Mutating an antibody Fv against a molybdopterin synthase sulfur carrier subunit

The surface covered by the antibody lay across two strands, a short helical stretch and the adjoining loops of the molybdopterin synthase sulfur carrier subunit from the FCB group of bacteria. It combined a hydrophobic patch with basic side chains and exposed backbone groups. Every structure and binding outcome described here was predicted by computation, and none was measured.

Target sequence: MTVSVKLFATLRKYLPDDAINKTASIILDDPATTDDIVESMGIPDGHVHLILINGKHAESGSKIHDGEVISIFPPVAGGRN

Starting Fv: VH: QVQLQESGPGLVKPSETLSLTCTVSGFSVTSNDFHWVRQAPGKGLEWLGVIENGINPIYNTPFTSRLTISVDTSKNQFSLKLSSVTAADTAVYYCARDWDLYFDHWGQGTLVTVSS VL: EIVLTQSPDFQSVTPKEKVTITCRASQSVGTKLHWYQQKPDQSPKLLIKHASTLHSGIPSRFSGSGSGTDFTLTINSLEAEDAATYYCQQSDSTLYTFGQGTKLEIK

Co-folded model of the target and the binder:
């Protein structure tokens, strides 16, 4: 499957070099979850606060499907990370 | 095809709120990041902030207490509010589209003067 | 904050000369450095994106080079219409910044 993943704010440092508009196309084996995206992109667990699937809130480990748009947000910055 | 147009009052009194709107045509305001940039007369460009994908605002450090950037998806517009203005806020205000970490389209700019 | 310092602040140049403008970043920005041209009473216009990629419709006499902290905009054979102010801009930080600008005038 292929999904579009946009990384917000400071998370964009985990985007591959070929990302456009802070968005990457991520190829995953079926079945896949939001955790597979986070692992595939090398995002530390403590750097994820909110995930949207097609604009709607998703819990960690939510199932994803081909062609979906995933948005990932960091925690509110509390310091020097 | 993509066009941005700033609109709003050209004159604002000190201590009041500067309010501007950018109307986006030919492209969805929620599909990319959209920014505000200003330029004081005879000075350089100053980045104010962005709204990412119509959802997530980020403000330049000096403006975090006074600046609000918001979107109206039904009108395909995004807006700037800058509170407690002084003469130092007199500038030409530009809206701009961020395509891939650079500004590929700019509005024509609107001058806002802060004066009694 | 990533500070971009351009050099020179001002340059008076003769048509057909090669012009070089530099931009130095206070920390590495990789290749996330872009160049704009602004003529009086006009909006900025994108010239070079991602350090060295010429934007569509921009004349080939313009070129960009560099990575990390040191960047160069080159105008290979200056034309009268190139009299303008030039700005570099970085997007490596979530807080974008511009250089102070370089004004080119024609002798």
């Amino acid at each position: 499957m292929t999904v579009s993943v946009k990384l917000f704010a400071t998370l964009r440092k985990y985007l591959p070099d070929d990302a456009i508009n802070k968005t990457a196309s991520i190829i995953l084996d079926d079945p896949a979850t939001t955790d597979d995206i986070v692992e595939s992109m090398g995002i530390p667990d403590g750097h994820v606060h909110l995930i949207l699937i097609n604009g709607k809130h998703a819990e960690s480990g939510s199932k994803i499907h081909d062609g979906e748009v995933i948005s990932i947000f960091p925690p509110v910055a509390g310091g020097r990370n | 095809q993509v066009q941005l147009q700033e609109s709003g009052p050209g004159l604002v009194k000190p201590s009041e709120t500067l309010s501007l709107t950018c109307t986006v045509s030919g492209f969805s305001v929620t599909s990319n990041d959209f920014h505000w940039v200003r330029q004081a007369p005879g000075k350089g460009l100053e980045w104010l902030g962005v709204i990412e994908n119509g959802i997530n605002p980020i403000y330049n450090t000096p403006f975090t207490s006074r600046l609000t950037i918001s979107v109206d998806t039904s009108k395909n517009q995004f807006s700037l509010k800058l509170s407690s203005v002084t003469a130092a806020d007199t500038a030409v205000y530009y809206c701009a589209r961020d395509w891939d970490l650079y500004f590929d389209h700019w509005g024509q700019g609107t001058l806002v003067t802060v004066s009694s | 904050e990533i500070v971009l310092t351009q050099s020179p602040d001002f340059q008076s140049v003769t048509p057909k000369e090669k012009v070089t403008i530099t931009c130095r970043a206070s920390q590495s920005v990789g290749t996330k450095l872009h160049w704009y041209q602004q003529k009086p009473d006009q909006s900025p216009k994108l010239l070079i994106k991602h350090a060295s990629t010429l934007h569509s419709g921009i004349p080939s006499r313009f070129s960009g080079s560099g990575s990390g902290t040191d960047f160069t905009l080159t105008i290979n054979s200056l034309e009268a219409e190139d009299a303008a102010t030039y700005y570099c801009q970085q997007s490596d930080s979530t807080l974008y910044t511009f250089g102070q600008g370089t004004k080119l005038e024609i002798k």

Binder residues are marked HC for the heavy chain or LC for the light chain, and unmarked residues belong to the target. Numbering runs sequentially along each chain and follows no antibody scheme.

In the starting model, CDR-H2 lay over Phe8, Ala9 and Phe73. HC Asp33 formed salt bridges with Lys6 and Lys22, and HC Glu52 also paired with Lys22. CDR-H3 met the loop from Ile20 to Lys22, while the backbone of CDR-L3 hydrogen-bonded to Arg12. In each round, a script chose mutations and applied them to the baseline, the best design up to that point.

In round 1, the prediction for HC W99Y together with LC T94V was a gain in binding. HC Tyr99 only grazed Asn21, as the tryptophan had, and LC Val94 rested against Ala9 and Thr10, as the threonine had. Replacing a hydroxyl with a methyl group may have suited the nonpolar Ala9, but the unchanged contacts did not explain the gain, and neither mutation could be credited alone. Both entered the baseline.

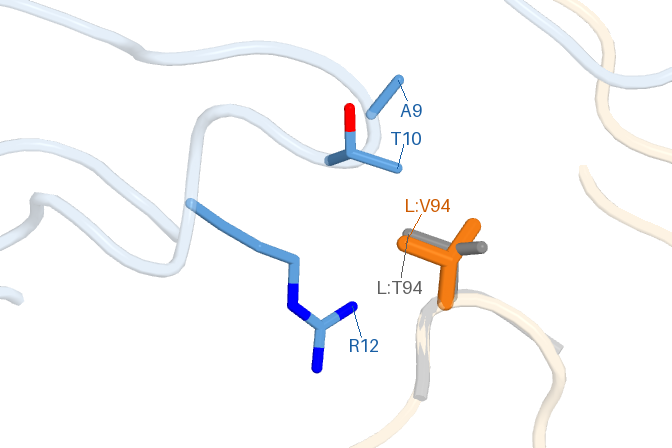
LC T94V beside Ala9, Thr10 and Arg12, with the old side chain in gray, the new one in orange and target residues in blue. These views use one predicted model apiece and draw its polar contacts as dashes; the text counts only contacts that most of the models share.

In round 2, the model indicated that LC D92Q left the interface about as strong as before. In the baseline, LC Asp92 made only marginal contact with Arg12, whereas the glutamine hydrogen-bonded to it through its backbone, an interaction that requires no particular side chain. HC Asn56 gained contact with Phe73, and HC Thr68 lost a hydrogen bond to Arg80. The mutation was not kept.

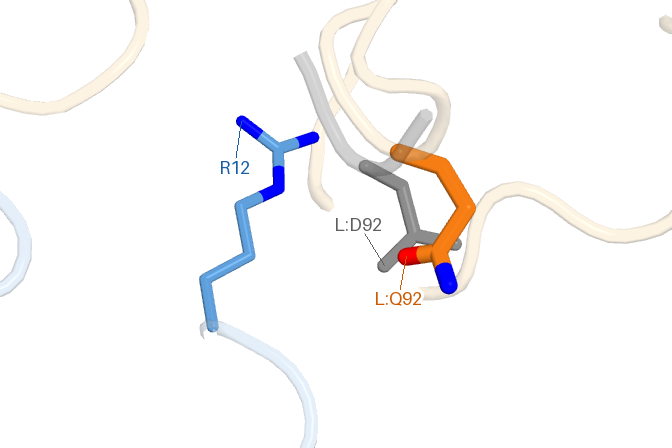
LC D92Q beside the target's Arg12.

Compared with the baseline, the binder carrying HC N56Y in round 3 showed a gain in predicted affinity. The asparagine, in CDR-H2, had touched Phe8 and Ala77; the tyrosine spread across Phe8, Ala9, Phe73, Pro74 and Val76. An aromatic ring probably covered this hydrophobic patch better than a small amide could. In CDR-H3, HC Asp98 also gained a salt bridge with Lys22, HC Tyr99 settled against Asn21, and HC Leu101 reached Arg12. The mutation was carried forward.

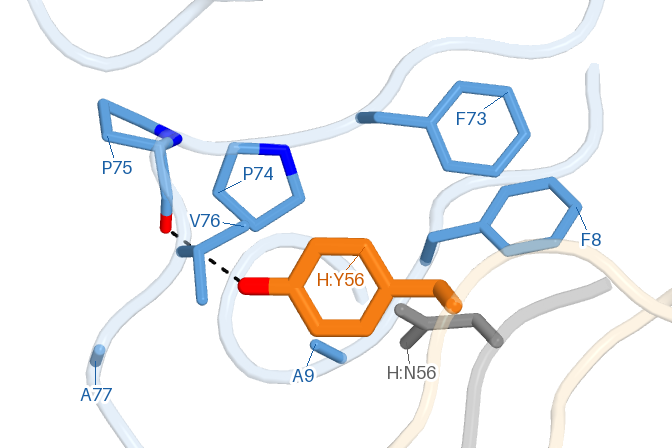
HC N56Y with Phe8, Ala9 and the target segment from Phe73 to Ala77.

In round 4, there was reason to expect that HC D33E made binding weaker. The CDR-H1 aspartate had formed salt bridges with Lys6 and Lys22, but the glutamate merely brushed those lysines and Phe8. HC Asn53 also lost its hold on Lys6, and HC Asp98 its bridge to Lys22. Since the charge was unchanged, the extra methylene probably put the carboxylate out of position. The baseline stood.

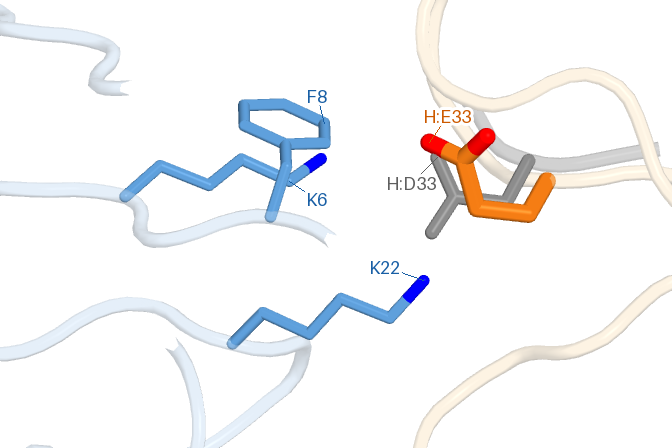
HC D33E near the target's Lys6, Phe8 and Lys22.

In round 5, the LC L95P variant's engagement with the target was predicted to fade sharply. The leucine, in CDR-L3, had made no consistent target contact, yet with proline the complex could not be modelled with confidence. Proline restricts the backbone and may have distorted the loop that met Arg12, although no contacts were available to support this. The leucine was retained.

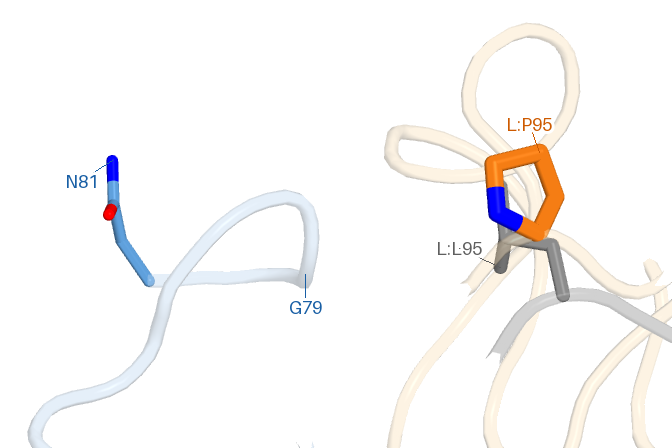
LC L95P with the target's Gly79 and Asn81.

In round 6, the binder with HC N53D and LC S91Y was computed to bind worse. HC Asp53 still lay against Lys6 and Phe8, and it exchanged the asparagine's hydrogen bond to Lys6 for a salt bridge. LC Tyr91 kept the serine's backbone bond to Arg12. Elsewhere, HC Asp98 lost its bridge to Lys22 and HC Tyr59 met Arg80. The new charge pair was evidently not enough, but the loss could not be assigned to either mutation, and both were dropped.

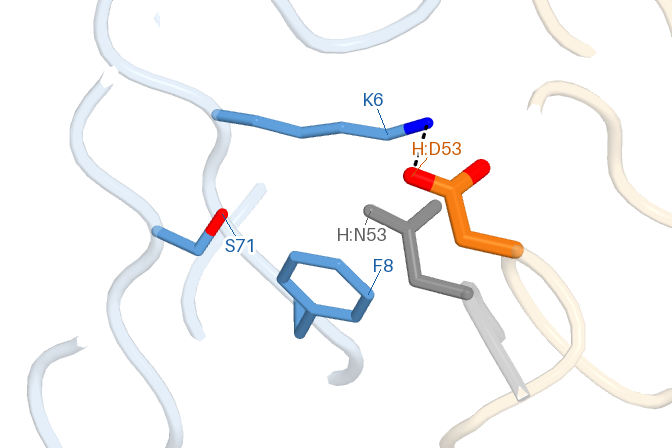
HC N53D near the target's Lys6, Phe8 and Ser71.

In round 7, the prediction for HC D100S was a large loss of binding. The CDR-H3 aspartate had rested against Ile20 and Asn21 and hydrogen-bonded to the Asn21 backbone, whereas the serine scarcely reached Asn21. A carboxylate is a good partner for an exposed backbone amide, and the shorter, neutral side chain apparently could not replace it. The baseline was unchanged.

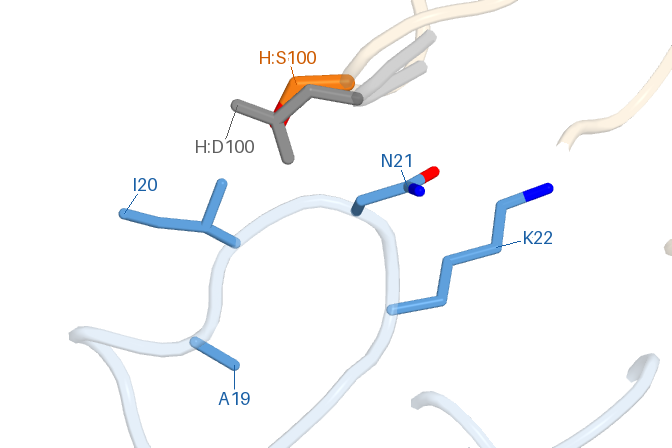
HC D100S beside the target loop from Ala19 to Lys22.

In round 8, the model indicated that LC Y96E greatly weakened the interface. The CDR-L3 tyrosine had lightly touched Arg12 and Lys22, and the glutamate formed no lasting contact despite its complementary charge. So small a change in contacts did not explain the result. This position often packs between the variable domains, so the ring may have supported the binding site from beneath. The tyrosine stayed.

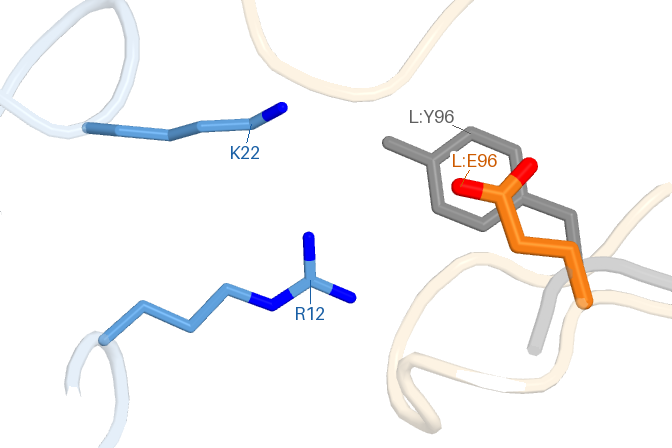
LC Y96E with the target's Arg12 and Lys22.

Relative to the baseline, the binder carrying HC I55Q in round 9 showed a large loss of predicted affinity. Both side chains lay against Phe73, but a polar amide was probably a poorer partner for that ring than a branched hydrocarbon. Contacts also shifted beyond CDR-H2: CDR-H1 gained hydrogen bonds to Asn21, while HC Tyr99 left Asn21 and HC Leu101 left Arg12 and Lys22. The mutation was discarded.

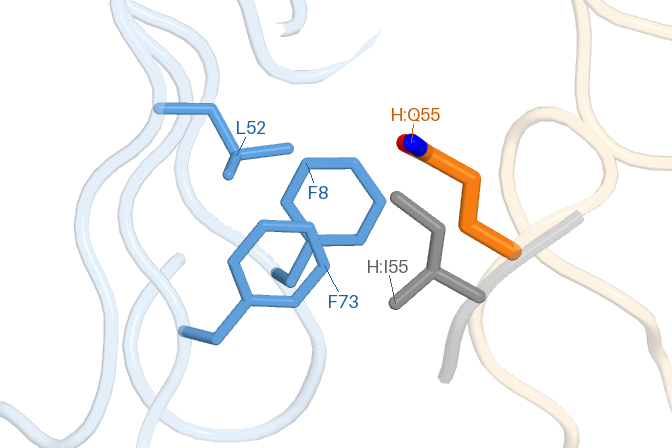
HC I55Q near the target's Phe8, Leu52 and Phe73.

In round 10, there was reason to expect that HC N53F made binding stronger. The phenylalanine gave up the asparagine's hydrogen bond to Lys6, stayed against Lys6 and Phe8, and extended to Asn21 and Lys22. HC Ile55 gained contact with Phe8, and new backbone hydrogen bonds joined HC Ser31 to Asn21 and HC Thr64 to Arg80. The salt bridges from HC Asp33 to Lys6 and from HC Asp98 to Lys22 disappeared, as did the contact of HC Tyr56 with Pro74. Burying a ring against Phe8 and the aliphatic stems of the lysines plausibly outweighed these losses. This variant became the baseline.

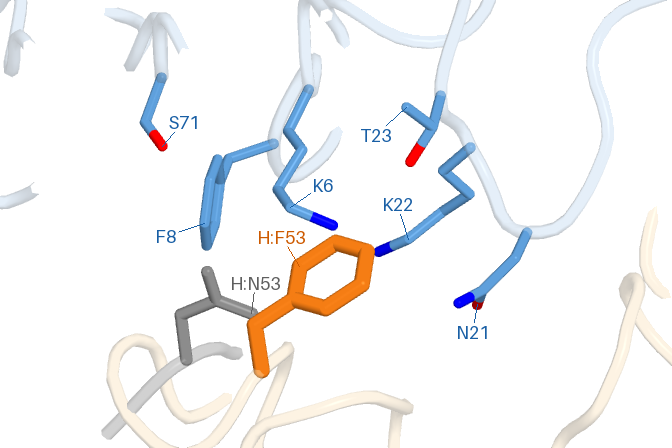
HC N53F among the target's Lys6, Phe8, Asn21 and Lys22.

In round 11, the HC D100G variant's engagement with the target was predicted to weaken. Glycine kept neither the aspartate's contact with Ile20 nor its bond to the Asn21 backbone, and HC Leu101 shifted from Lys22 to Arg12. Losing that anchor on the loop was the likely cause, although the contacts did not clearly show why the penalty was milder than that of serine on the earlier baseline. The aspartate was kept.

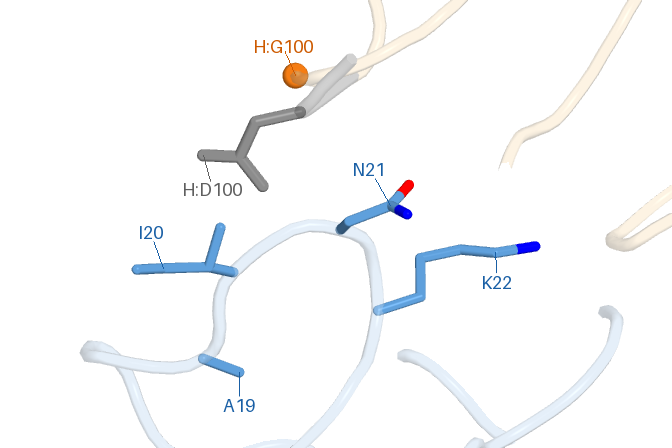
HC D100G beside the target's Ala19, Ile20, Asn21 and Lys22.

In round 12, the binder with HC D33Q was computed to bind far worse. The glutamine hydrogen-bonded to Asn21 and lay against Lys22, but it could not reproduce the aspartate's salt bridge to that lysine. HC Leu101 also lost Lys22, and the framework residues HC Thr64 and HC Leu67 lost their backbone bonds to Arg80. Together with the glutamate result, this suggested that the position needed both a negative charge and a short side chain. The baseline stood.

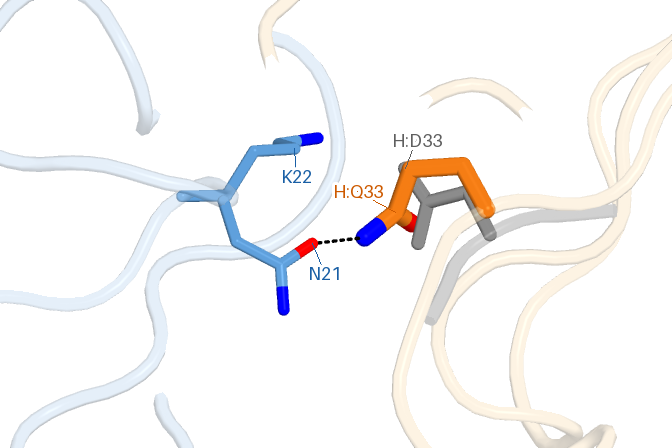
HC D33Q near the target's Asn21 and Lys22.

In round 13, the prediction for HC F53T combined with HC I58Y was a large loss of binding. HC Thr53 hydrogen-bonded to Lys6 and still touched Lys6 and Phe8, but lacked the phenylalanine's reach to Asn21 and Lys22. HC Tyr58 kept the isoleucine's contact with Ala9 and added Ala77. Arg12 gained a salt bridge with HC Glu52 while losing its bonds to LC Asp92 and LC Ser93. A cost for removing the phenyl ring would agree with round 10, but the two effects could not be separated. Neither mutation was kept.

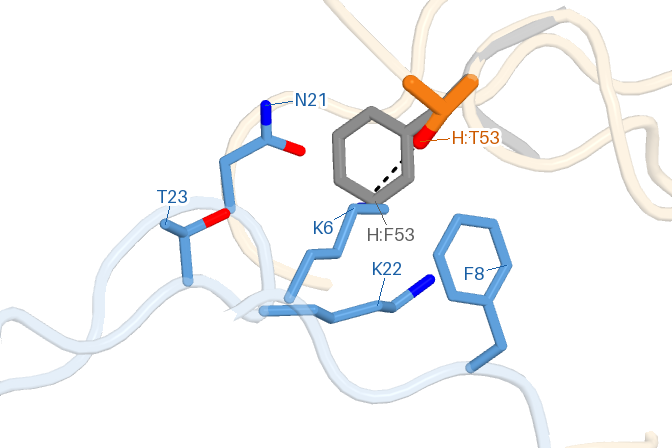
HC F53T among the target's Lys6, Phe8, Asn21 and Lys22.

In round 14, the model indicated that HC D100I severely weakened the interface. Isoleucine made no stable target contact where the aspartate had held Ile20 and the Asn21 backbone. HC Tyr99 also lost contact with Ile20, and the framework bonds to Arg80 disappeared. A hydrophobic side chain seemed to be no substitute for the hydrogen bond, even next to Ile20, and the mutation was rejected.

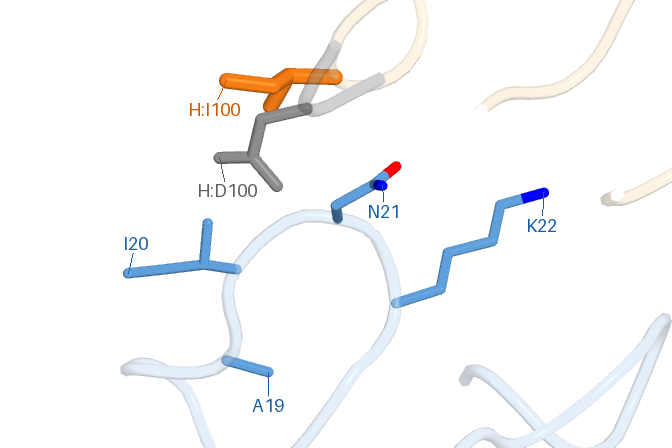
HC D100I beside the target loop from Ala19 to Lys22.

Compared with the baseline, the binder carrying HC D100Y in round 15 showed a steep fall in predicted affinity. The tyrosine preserved the contact with Ile20 but not the bond to the Asn21 backbone. HC Leu101 left Lys22, and the framework again released Arg80. Touching Ile20 was thus apparently insufficient, and the missing hydrogen bond was common to all the replacements at this position. The aspartate remained.

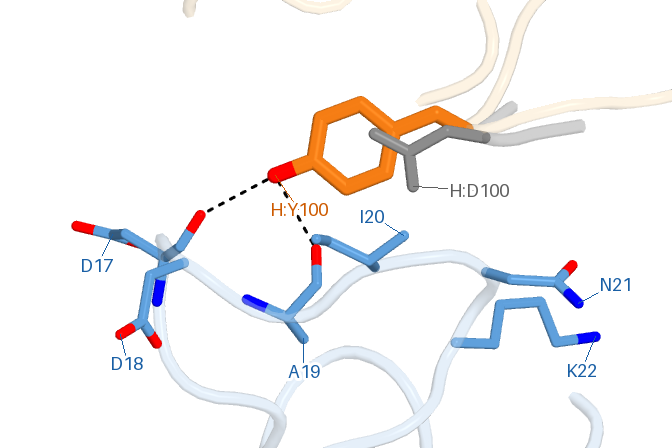
HC D100Y beside the target segment from Asp17 to Lys22.

In round 16, there was reason to expect that LC S91D made binding weaker. Like the serine, the aspartate bonded to Arg12 through its backbone, and its charge produced no salt bridge. The neighbouring LC Asp92 lost its own bond to Arg12, and HC Leu67 its bond to Arg80, although HC Leu101 gained contact with Arg12. Adjacent carboxylates may have unsettled CDR-L3. The serine was retained.

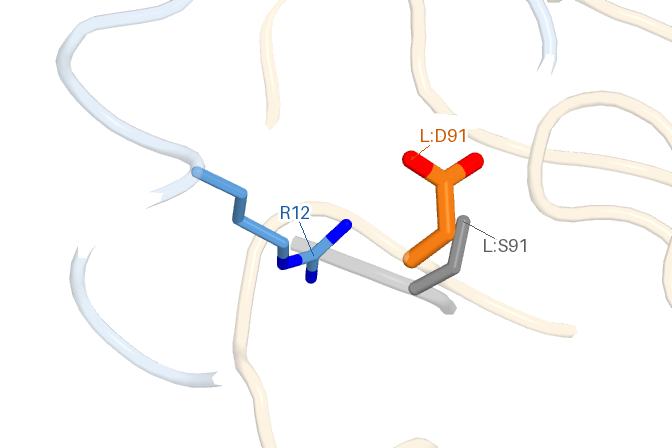
LC S91D beside the target's Arg12.

In round 17, the HC E52V variant's engagement with the target was predicted to fall away sharply. The CDR-H2 glutamate had lain against Phe8, hydrogen-bonded to the Ala9 backbone and formed a salt bridge with Lys22. With valine, no reliable binding arrangement emerged, presumably because a short, nonpolar side chain could supply neither polar interaction. The mutation was not adopted.

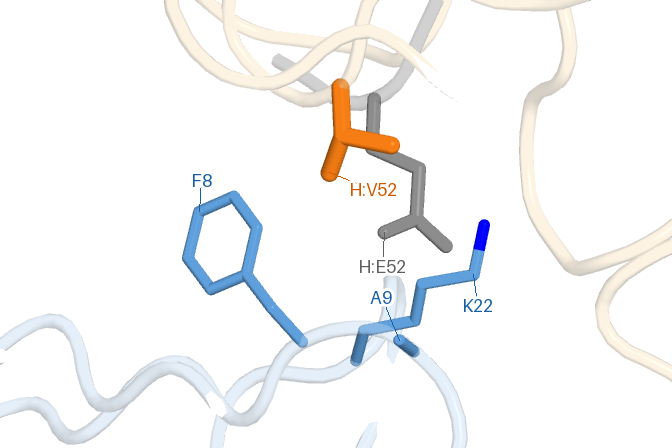
HC E52V with the target's Phe8, Ala9 and Lys22.

The best design overall was therefore the one from round 10, which carried HC N53F, HC N56Y, HC W99Y and LC T94V. It was predicted to bind far better than the starting Fv, and its interface was modelled with confidence.

Final Fv: VH: QVQLQESGPGLVKPSETLSLTCTVSGFSVTSNDFHWVRQAPGKGLEWLGVIEFGIYPIYNTPFTSRLTISVDTSKNQFSLKLSSVTAADTAVYYCARDYDLYFDHWGQGTLVTVSS VL: EIVLTQSPDFQSVTPKEKVTITCRASQSVGTKLHWYQQKPDQSPKLLIKHASTLHSGIPSRFSGSGSGTDFTLTINSLEAEDAATYYCQQSDSVLYTFGQGTKLEIK

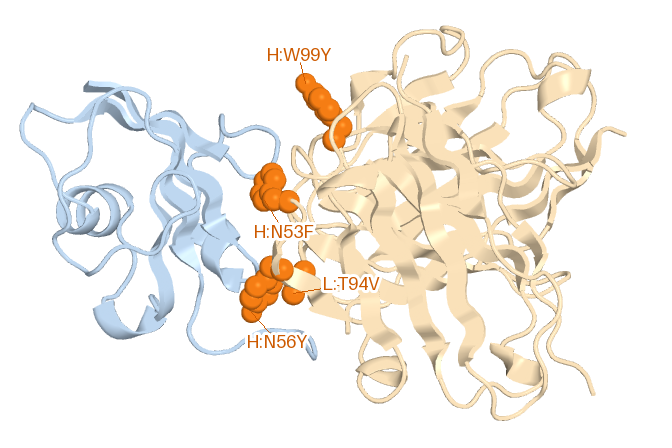
The whole final complex, with the target in pale blue, the binder in pale orange and the side chains that differ from the start as orange spheres.

Taken together, the predictions favored a hydrophobic CDR-H2 over the target's Phe8 and Phe73, with aromatic rings at HC Phe53 and HC Tyr56 and an aliphatic side chain at HC Ile55. Around this core they favored precisely placed acids: HC Asp33 for Lys22, HC Glu52 for Lys22 and the Ala9 backbone, and HC Asp100 for the Asn21 backbone. HC Tyr99 and LC Val94 were supported only as a pair. Arg12 was held by the backbone of CDR-L3, and the models favored keeping LC Ser91, LC Leu95 and LC Tyr96, even though the latter two made little or no target contact. The changes they disfavored were lengthening HC Asp33, removing the charge from any of the anchoring acids, putting a polar amide in place of HC Ile55, introducing proline at LC position 95, and adding acids to CDR-L3 merely because basic target residues lay nearby.